# Designing an antibody Fv against a YopX domain protein

The target is a YopX protein domain-containing protein from Flavobacteriales: MTVHDLVGSYSIEGSNQEESSLPTYHGILTLSVDENNRIIAQWMIGEHQQNGTGFYKDQILVINFNYEGEDHTIYKGVAVYRCLNKDVLDGFWSEKHGNPLYLGSEYCERIQHSKILN

The starting binder is an antibody Fv: VH: QVQLVQSGAEVKKPGASVKVSCRASGYSIDDYGMSWVRQAPGQGLEWMGWIFPTLGYADYSQKLQGRVTMTTDTSTNTVYMELRTLQSDDTAVYYCAREMSLSADTTTDTAMDVWGQGTTVTVSS VL: DVVMTQSPLSLPVTLGQPASISCRSSQSVLFGPPHLMLNWFQQGPGQSPRRLIYKASNRSSGVPDRFSGSGSGTDFTLKISRVEAEDVGVYYCMQLLYLPYTFGGGTKVEIK

A model of the two together, with the target as the first chain:
Amino acid sequence: MTVHDLVGSYSIEGSNQEESSLPTYHGILTLSVDENNRIIAQWMIGEHQQNGTGFYKDQILVINFNYEGEDHTIYKGVAVYRCLNKDVLDGFWSEKHGNPLYLGSEYCERIQHSKILN
Amino acid sequence: QVQLVQSGAEVKKPGASVKVSCRASGYSIDDYGMSWVRQAPGQGLEWMGWIFPTLGYADYSQKLQGRVTMTTDTSTNTVYMELRTLQSDDTAVYYCAREMSLSADTTTDTAMDVWGQGTTVTVSS
Amino acid sequence: DVVMTQSPLSLPVTLGQPASISCRSSQSVLFGPPHLMLNWFQQGPGQSPRRLIYKASNRSSGVPDRFSGSGSGTDFTLKISRVEAEDVGVYYCMQLLYLPYTFGGGTKVEIK
């Protein structure tokens, strides 16, 4: 499996850096590859959008993300996914300003293009 | 400039289906998602689900799963919501509302920023 | 489902006086430390909802500066510094982090 096999969009079911993994948030992860075969990631979580860059090796996808908060503070974190296959990513994440005692989680399933035309 | 215009009011019998249209102008439905929200008479707002046309992706509230389908027609810049097996408690005003763009470089928060005018659906025997 | 509880349910106000509406969520709607995934909407009589505030404290374009939002985690407030006649209607909070998205029960603002 190569980095190009990961390209596409995935539905997300995840949890914050908290003791409980419930309730779970939902969103969309979109993966693409740049001209140098690096991963480019875009998340939409609860109407919030953020971006990241990363790499893939040996079934492990690592994505560094950052975003600017309303006060112009730069927030940074890392997401790490085990790529069970090209369609299923099982991961965790940590954000610098989150609770360091807990990991966030993200379980991702590739969105299959279905007929949604009228 | 950005506007959502919905189809007209509907009167239905229990067990029937209704299909409400939401035509966008001032932007392309391929660039943004769309949510549907309903409001029963004298009651609050209930989120029904969303559709992201470019992804071929729709998801619905668990309460409505199996009865609702959302579709698009890019040539007319229109989103549709169909609700099947109607019951009297489906009587409501149905709204479409724009979601956030999935583009890599959006600086504007569009989450539920523009709403359609609403479509009254009445289910009576 | 995340339950959004608004208070008061009915708010009679005098023109030119301040108004304050509370919204409480059953779960934190904080995504990452900085993002409070809560919007406020205004619905005038016979009208569709209009977004006033997004991410707890940001005014939407065209919303007068007499409207302000604040809060943290589970407790949120919408304030109108000086109520005007056109502010009559029902105000809803909405959380946008957990599916299904859920709204508060509404607060009806009336001029007395």

Binder residues carry the prefix H: (heavy chain) or L: (light chain), target residues have no prefix, and numbering runs sequentially along each chain. All structures and binding effects here are model predictions, and experiments might show something different.

The site spans several strands and their neighboring loops. CDR-H2 covers the hydrophobic I28, M44 and I111 and reaches the C-terminal tail. CDR-L3 lies along P23 to H26, while CDR-L1 meets Y25, I45, H48, Y67 and Y75. The acidic E47 sits between the two CDR3 loops. Each step modifies the current lead, the best design so far, and is compared with it.

## Step 1: H:L55M + L:N58S

With H:L55M + L:N58S, the binder is predicted to bind more weakly than the starting design, which remains the lead. In CDR-H2, H:L55 rests on S9 and I28 and hydrogen-bonds to H113 through its backbone. Methionine keeps I28 and reaches I111 but gives up the other contacts, and the heavy framework loosens from L117 and N118. A new hydrogen bond from L:S58 to E70 apparently cannot compensate.

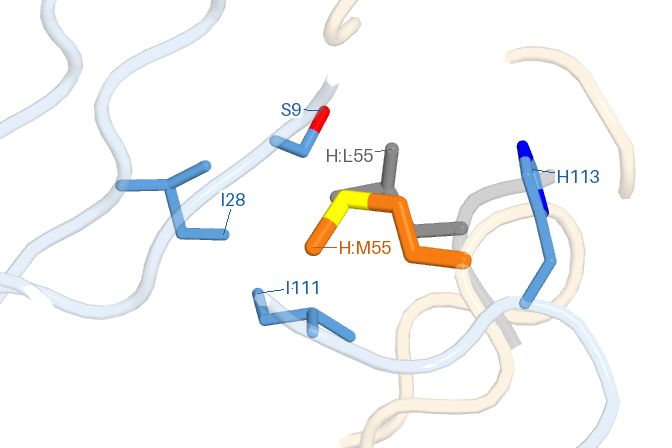
H:L55M near S9, I28, I111 and H113, with the old side chain in gray, the new one in orange and target residues in blue. Dashes in these pictures mark polar contacts in a single prediction; a bond that most other predictions lack is treated as absent in the text.

## Step 2: L:L97S

For L:L97S, the predicted outcome is a loss of affinity, so the lead stands. The CDR-L3 leucine lies against Y25, whereas serine only grazes I45 and G46. Nearby residues gain hydrogen bonds to the backbone of G46 and E47, but these seem a poor trade for nonpolar cover on an aromatic ring.

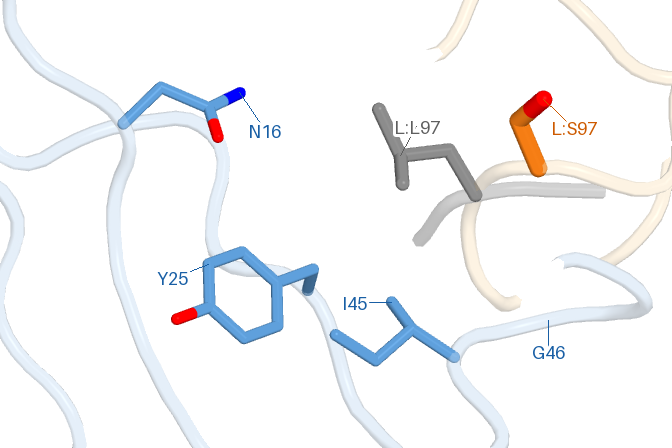
L:L97S with N16, Y25, I45 and G46.

## Step 3: H:T106E

In the presence of H:T106E, modelled binding appears enhanced, and this design becomes the current lead. The CDR-H3 threonine only brushes Q49, and glutamate has no lasting target contact, so the benefit is probably indirect. E47 changes partners, leaving L:Y101 and the like-charged H:E99 for hydrogen bonds with L:N39 and L:K55. Better surroundings for that carboxylate may explain the gain.

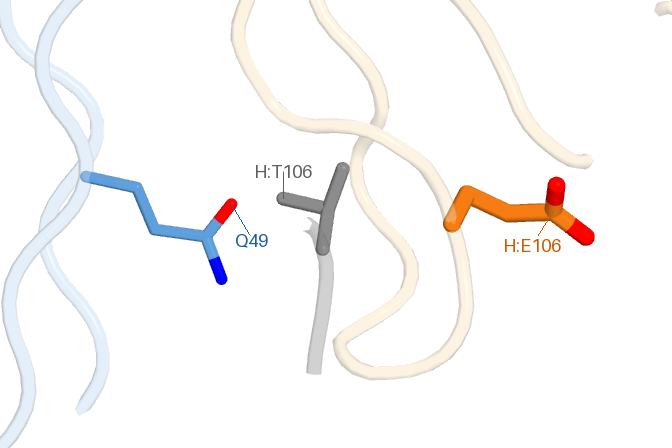
H:T106E beside Q49.

## Step 4: H:L55Y + L:N58S

Should H:L55Y + L:N58S be adopted, the target is expected to be held more weakly, so the lead is kept. Tyrosine retains S9 and I28 but loses I111, which leucine touches in the current lead. In CDR-L2, the shorter serine loses the hydrogen bond that L:N58 now makes to E70. H:D109 also approaches the like-charged E47, and either replacement could be responsible for the decline.

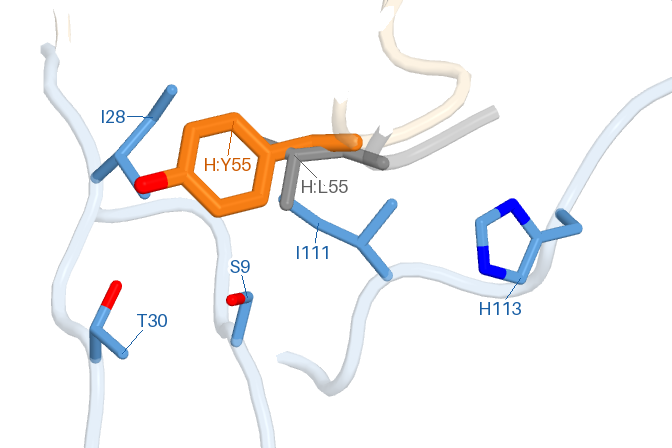
H:L55Y with S9, I28, I111 and H113.

## Step 5: H:L102Y

Following H:L102Y, the target is predicted to be bound worse than by the current lead, and leucine stays. From CDR-H3, H:L102 nestles against I28 and M44 and makes a backbone hydrogen bond to Q42. Tyrosine loses all of this and merely skims Q42 and Q49. Its long, rigid ring probably cannot fit where the branched leucine does.

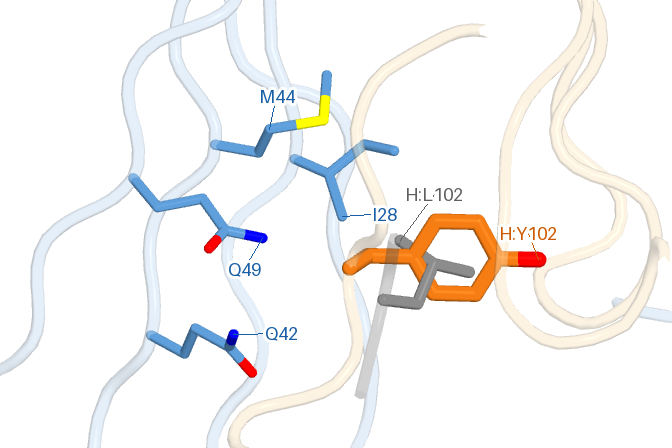
H:L102Y with I28, Q42, M44 and Q49.

## Step 6: H:Y57H + L:S57K

H:Y57H + L:S57K likely disfavors complex formation in the model and is set aside. H:Y57 in CDR-H2 spans I28 and I111, but the smaller, more polar histidine reaches only I111. Heavy-chain contacts with I116 and N118 also disappear. L:S57 is only a marginal neighbor of E70, and lysine finds no stable partner despite its complementary charge.

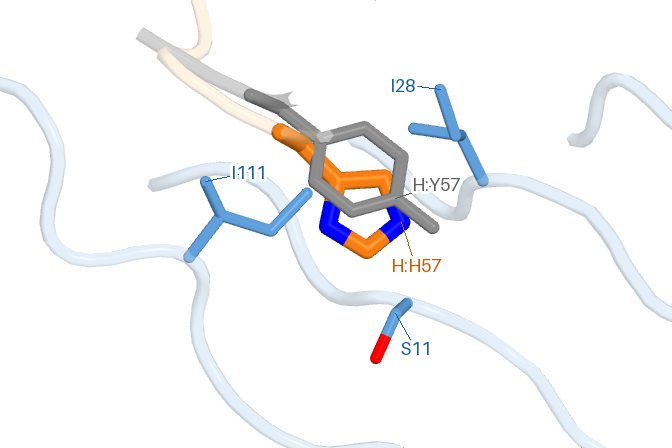
H:Y57H with S11, I28 and I111.

## Step 7: L:P34G + L:L99H

With L:P34G + L:L99H, the binder is predicted to bind more strongly and takes over as the current lead. Glycine gives up proline's packing on Y67 and Y75 but forms a backbone-to-backbone hydrogen bond with E70, while L:H35 engages E68 and G69. Removing the proline ring may let CDR-L1 settle differently. In CDR-L3, histidine rests on H26 as leucine did, and the two contributions cannot be separated.

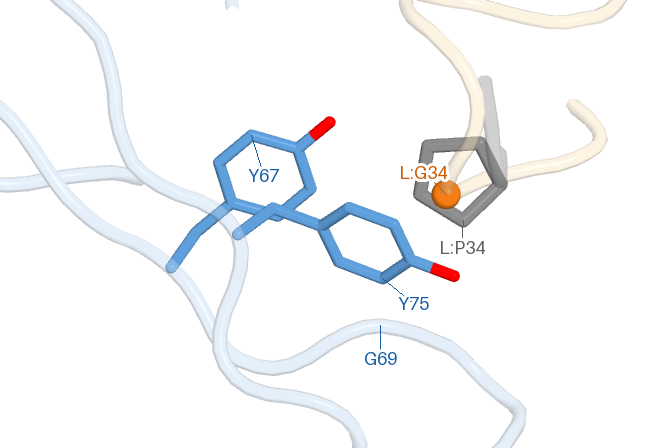
L:P34G with Y67, G69 and Y75.

## Step 8: H:L55Y + H:S103N

For H:L55Y + H:S103N, the prediction is lower affinity, leaving the lead unchanged. This time tyrosine keeps leucine's contacts with S9, I28 and I111. In CDR-H3, asparagine loses serine's faint touch on Q42, and framework H:T71 leaves N118. These small differences do not clearly explain the result.

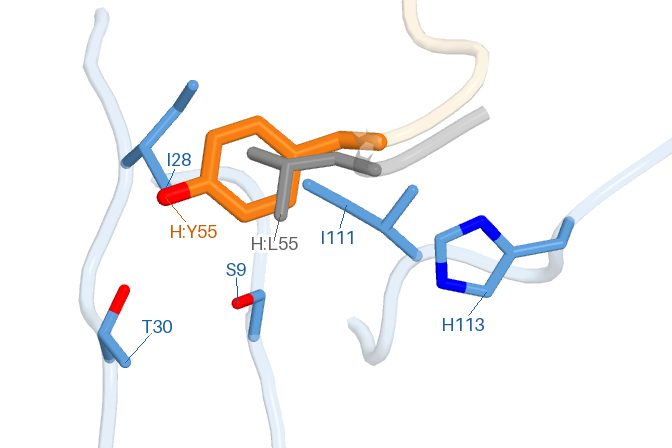
H:L55Y with S9, I28, I111 and H113.

## Step 9: L:L96R + L:Y98I

In the presence of L:L96R + L:Y98I, predicted binding appears essentially unaffected, and the lead is retained. Arginine turns leucine's nonpolar contact with E47 into a salt bridge, although H:D109 also crowds that acid. L:Y98 lies along P23, T24 and Y25, whereas isoleucine touches T24 and H26. A gain in charge pairing may be offsetting a loss of ring packing in CDR-L3.

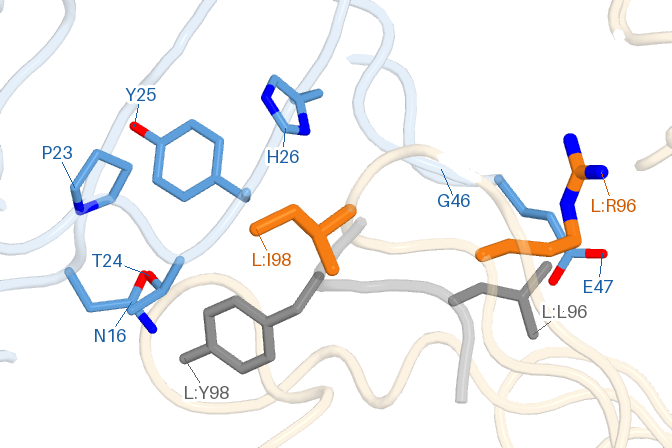
L:L96R + L:Y98I with P23, T24, Y25, H26 and E47.

## Step 10: H:Y57W + L:K55R

Should H:Y57W + L:K55R be adopted, the model expects a weaker hold on the target, so neither is carried forward. Tryptophan covers the same S11, I28 and I111 as tyrosine, reaching nothing new. In CDR-L2, arginine forms a salt bridge with E70 but loses lysine's hydrogen bonds to E47, and the L:G34 bond to E70 goes too. The new ion pair may cost more than it returns.

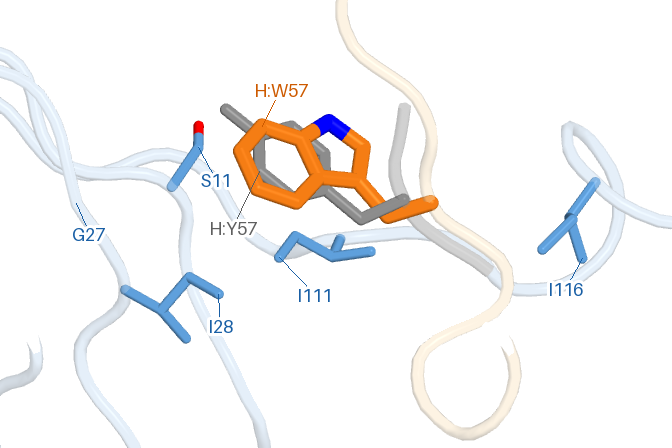
H:Y57W with S11, I28 and I111.

## Step 11: L:G34A + L:L96V

Following L:G34A + L:L96V, the target is predicted to be bound better, making this the current lead. Alanine trades glycine's bond to E70 for renewed packing on Y67 and Y75, plausibly without the constraint of proline. The shorter valine keeps leucine's contact with E47 and adds a backbone-to-backbone hydrogen bond to it. L:F31 also reaches W93. The pair gains even though H:E99 is again near E47, but neither replacement can be credited alone.

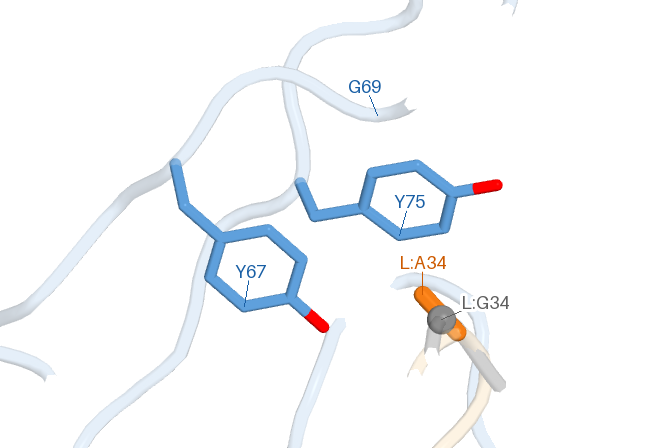
L:G34A with Y67, G69 and Y75.

## Step 12: H:Y57E + L:Y98D

H:Y57E + L:Y98D likely disfavors the modelled complex, and the lead stays. H:E57 keeps I111 but loses S11 and I28, and H:F52 also leaves I28. L:D98 abandons P23, T24 and Y25 for a hydrogen bond to H26. Both carboxylates seem poor substitutes for rings that cover broad, uncharged surfaces.

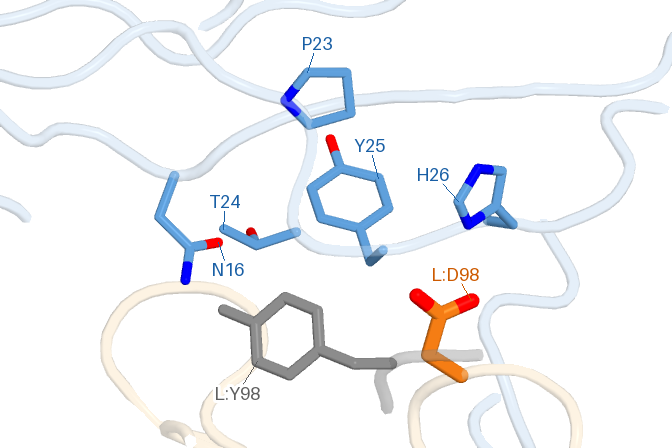
L:Y98D with P23, T24, Y25 and H26.

## Step 13: L:Y98E + L:H99D

With L:Y98E + L:H99D, the binder is predicted to bind far more weakly than the current lead, and both are discarded. Glutamate hydrogen-bonds to H26 and the Y25 backbone but loses tyrosine's packing, while aspartate loses histidine's hold on H26. CDR-H2 also slips from M44, I28 and S11. Adjacent acids may be costly to desolvate and poorly suited to a target that is itself acidic.

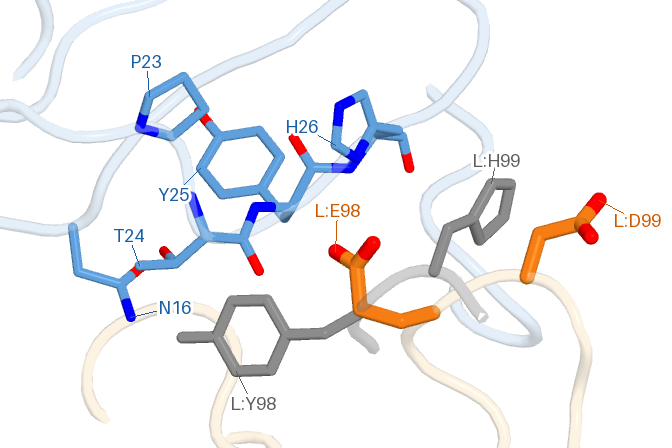
L:Y98E + L:H99D with P23, T24, Y25 and H26.

## Step 14: L:N39R + L:Y98H

For L:N39R + L:Y98H, the predicted outcome is about the same affinity, so the lead is unchanged. In CDR-L1, arginine replaces asparagine's hydrogen bond to E47 with a salt bridge, and H:E99 is no longer close to that acid. Histidine hydrogen-bonds to T24 but leaves P23 and Y25. As in step 9, better charge pairing may balance reduced packing.

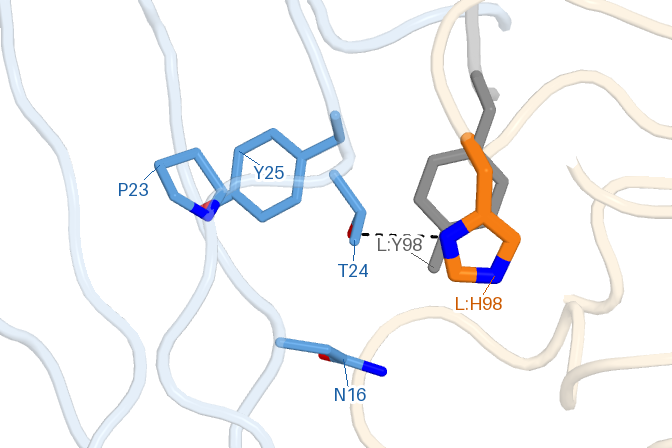
L:Y98H with P23, T24 and Y25.

## Step 15: H:T54N + H:G56E

In the presence of H:T54N + H:G56E, computed binding appears much the same, and the pair is not kept. H:G56 barely meets the target's tail, whereas glutamate lies along H113 to K115 and hydrogen-bonds to the backbone of S114 and K115. Asparagine loses the backbone bond from H:T54 to H113. These CDR-H2 changes may cancel, or contacts with a possibly mobile tail may be worth little.

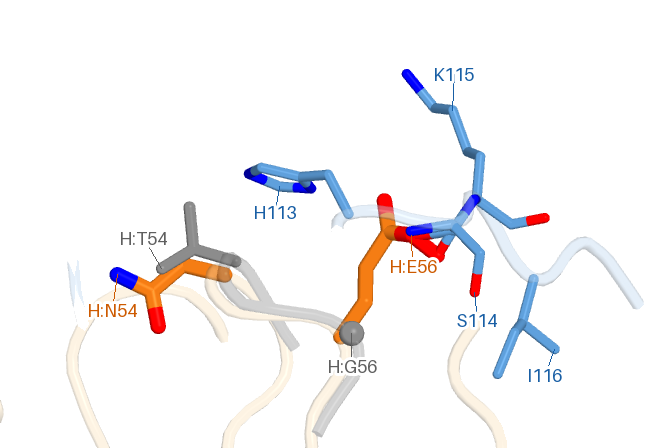
H:T54N + H:G56E with H113, S114, K115 and I116.

## Step 16: H:D109R + L:F31W

Should H:D109R + L:F31W be adopted, the target is predicted to be held more weakly, so the lead stands. H:D109 in CDR-H3 only grazes E47, and arginine forms no lasting contact. Tryptophan keeps phenylalanine's partners Y25, I45, H48 and W93, adding Y67 and a hydrogen bond to H48. However, the backbones of L:L30 and L:G32 release N16, suggesting that the larger ring displaces CDR-L1, although the arginine may also contribute.

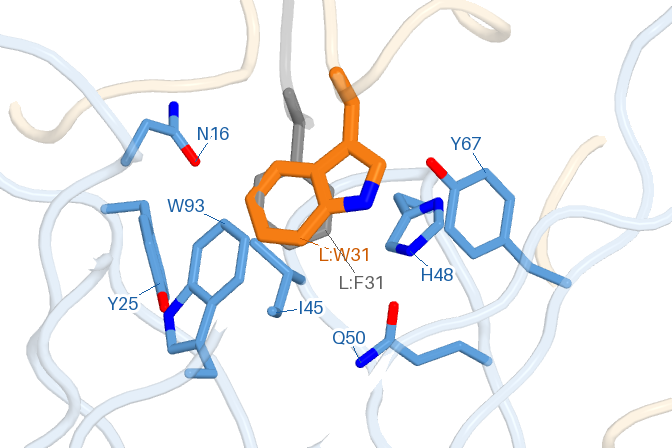
L:F31W with N16, Y25, I45, H48, Y67 and W93.

## The final design

The best design overall comes from step 11 and is predicted to bind far better than the start, with a confidently modelled interface. Relative to the start, it carries H:T106E + L:P34A + L:L96V + L:L99H.

Its sequence is: VH: QVQLVQSGAEVKKPGASVKVSCRASGYSIDDYGMSWVRQAPGQGLEWMGWIFPTLGYADYSQKLQGRVTMTTDTSTNTVYMELRTLQSDDTAVYYCAREMSLSADETTDTAMDVWGQGTTVTVSS VL: DVVMTQSPLSLPVTLGQPASISCRSSQSVLFGPAHLMLNWFQQGPGQSPRRLIYKASNRSSGVPDRFSGSGSGTDFTLKISRVEAEDVGVYYCMQVLYHPYTFGGGTKVEIK

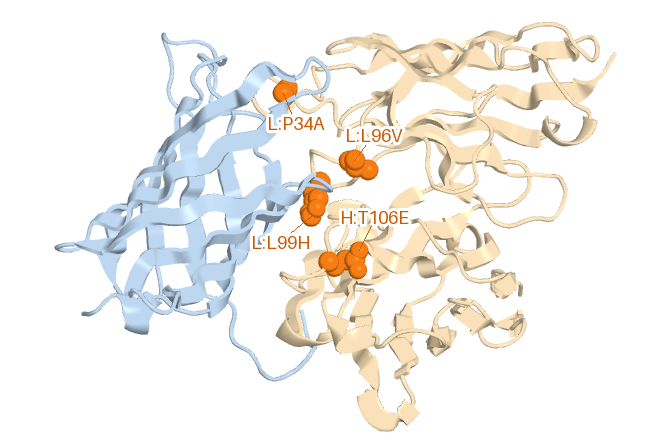
The whole final complex, with the target in pale blue, the binder in pale orange and side chains that differ from the start as orange spheres.

## What this target wants from a binder

The predictions favor well-fitted nonpolar cover for I28, M44 and I111, supplied by H:W50, H:F52, H:L55 and H:Y57. Every design that changes H:L55 or H:Y57 fares worse, though always alongside a second replacement. H:L102 is better left as leucine than as tyrosine.

On the light chain, they favor leucine at L:97 against Y25 and an uncharged residue at L:98, where tyrosine covers P23 to Y25 most fully. Histidine or leucine at L:99 meets H26. CDR-L1 does best with phenylalanine at L:31, a small residue at L:34 beside Y67 and Y75, and its backbone bonds to N16 intact.

E47 is well served by hydrogen bonds from L:N39 and the L:V96 backbone, and glutamate at H:106 appears to help indirectly. Designs that add arginine salt bridges bring no net predicted gain. Above all, the predictions argue against acids at L:98 and L:99, against trading nonpolar packing for isolated hydrogen bonds, and against enlarging side chains that already fit.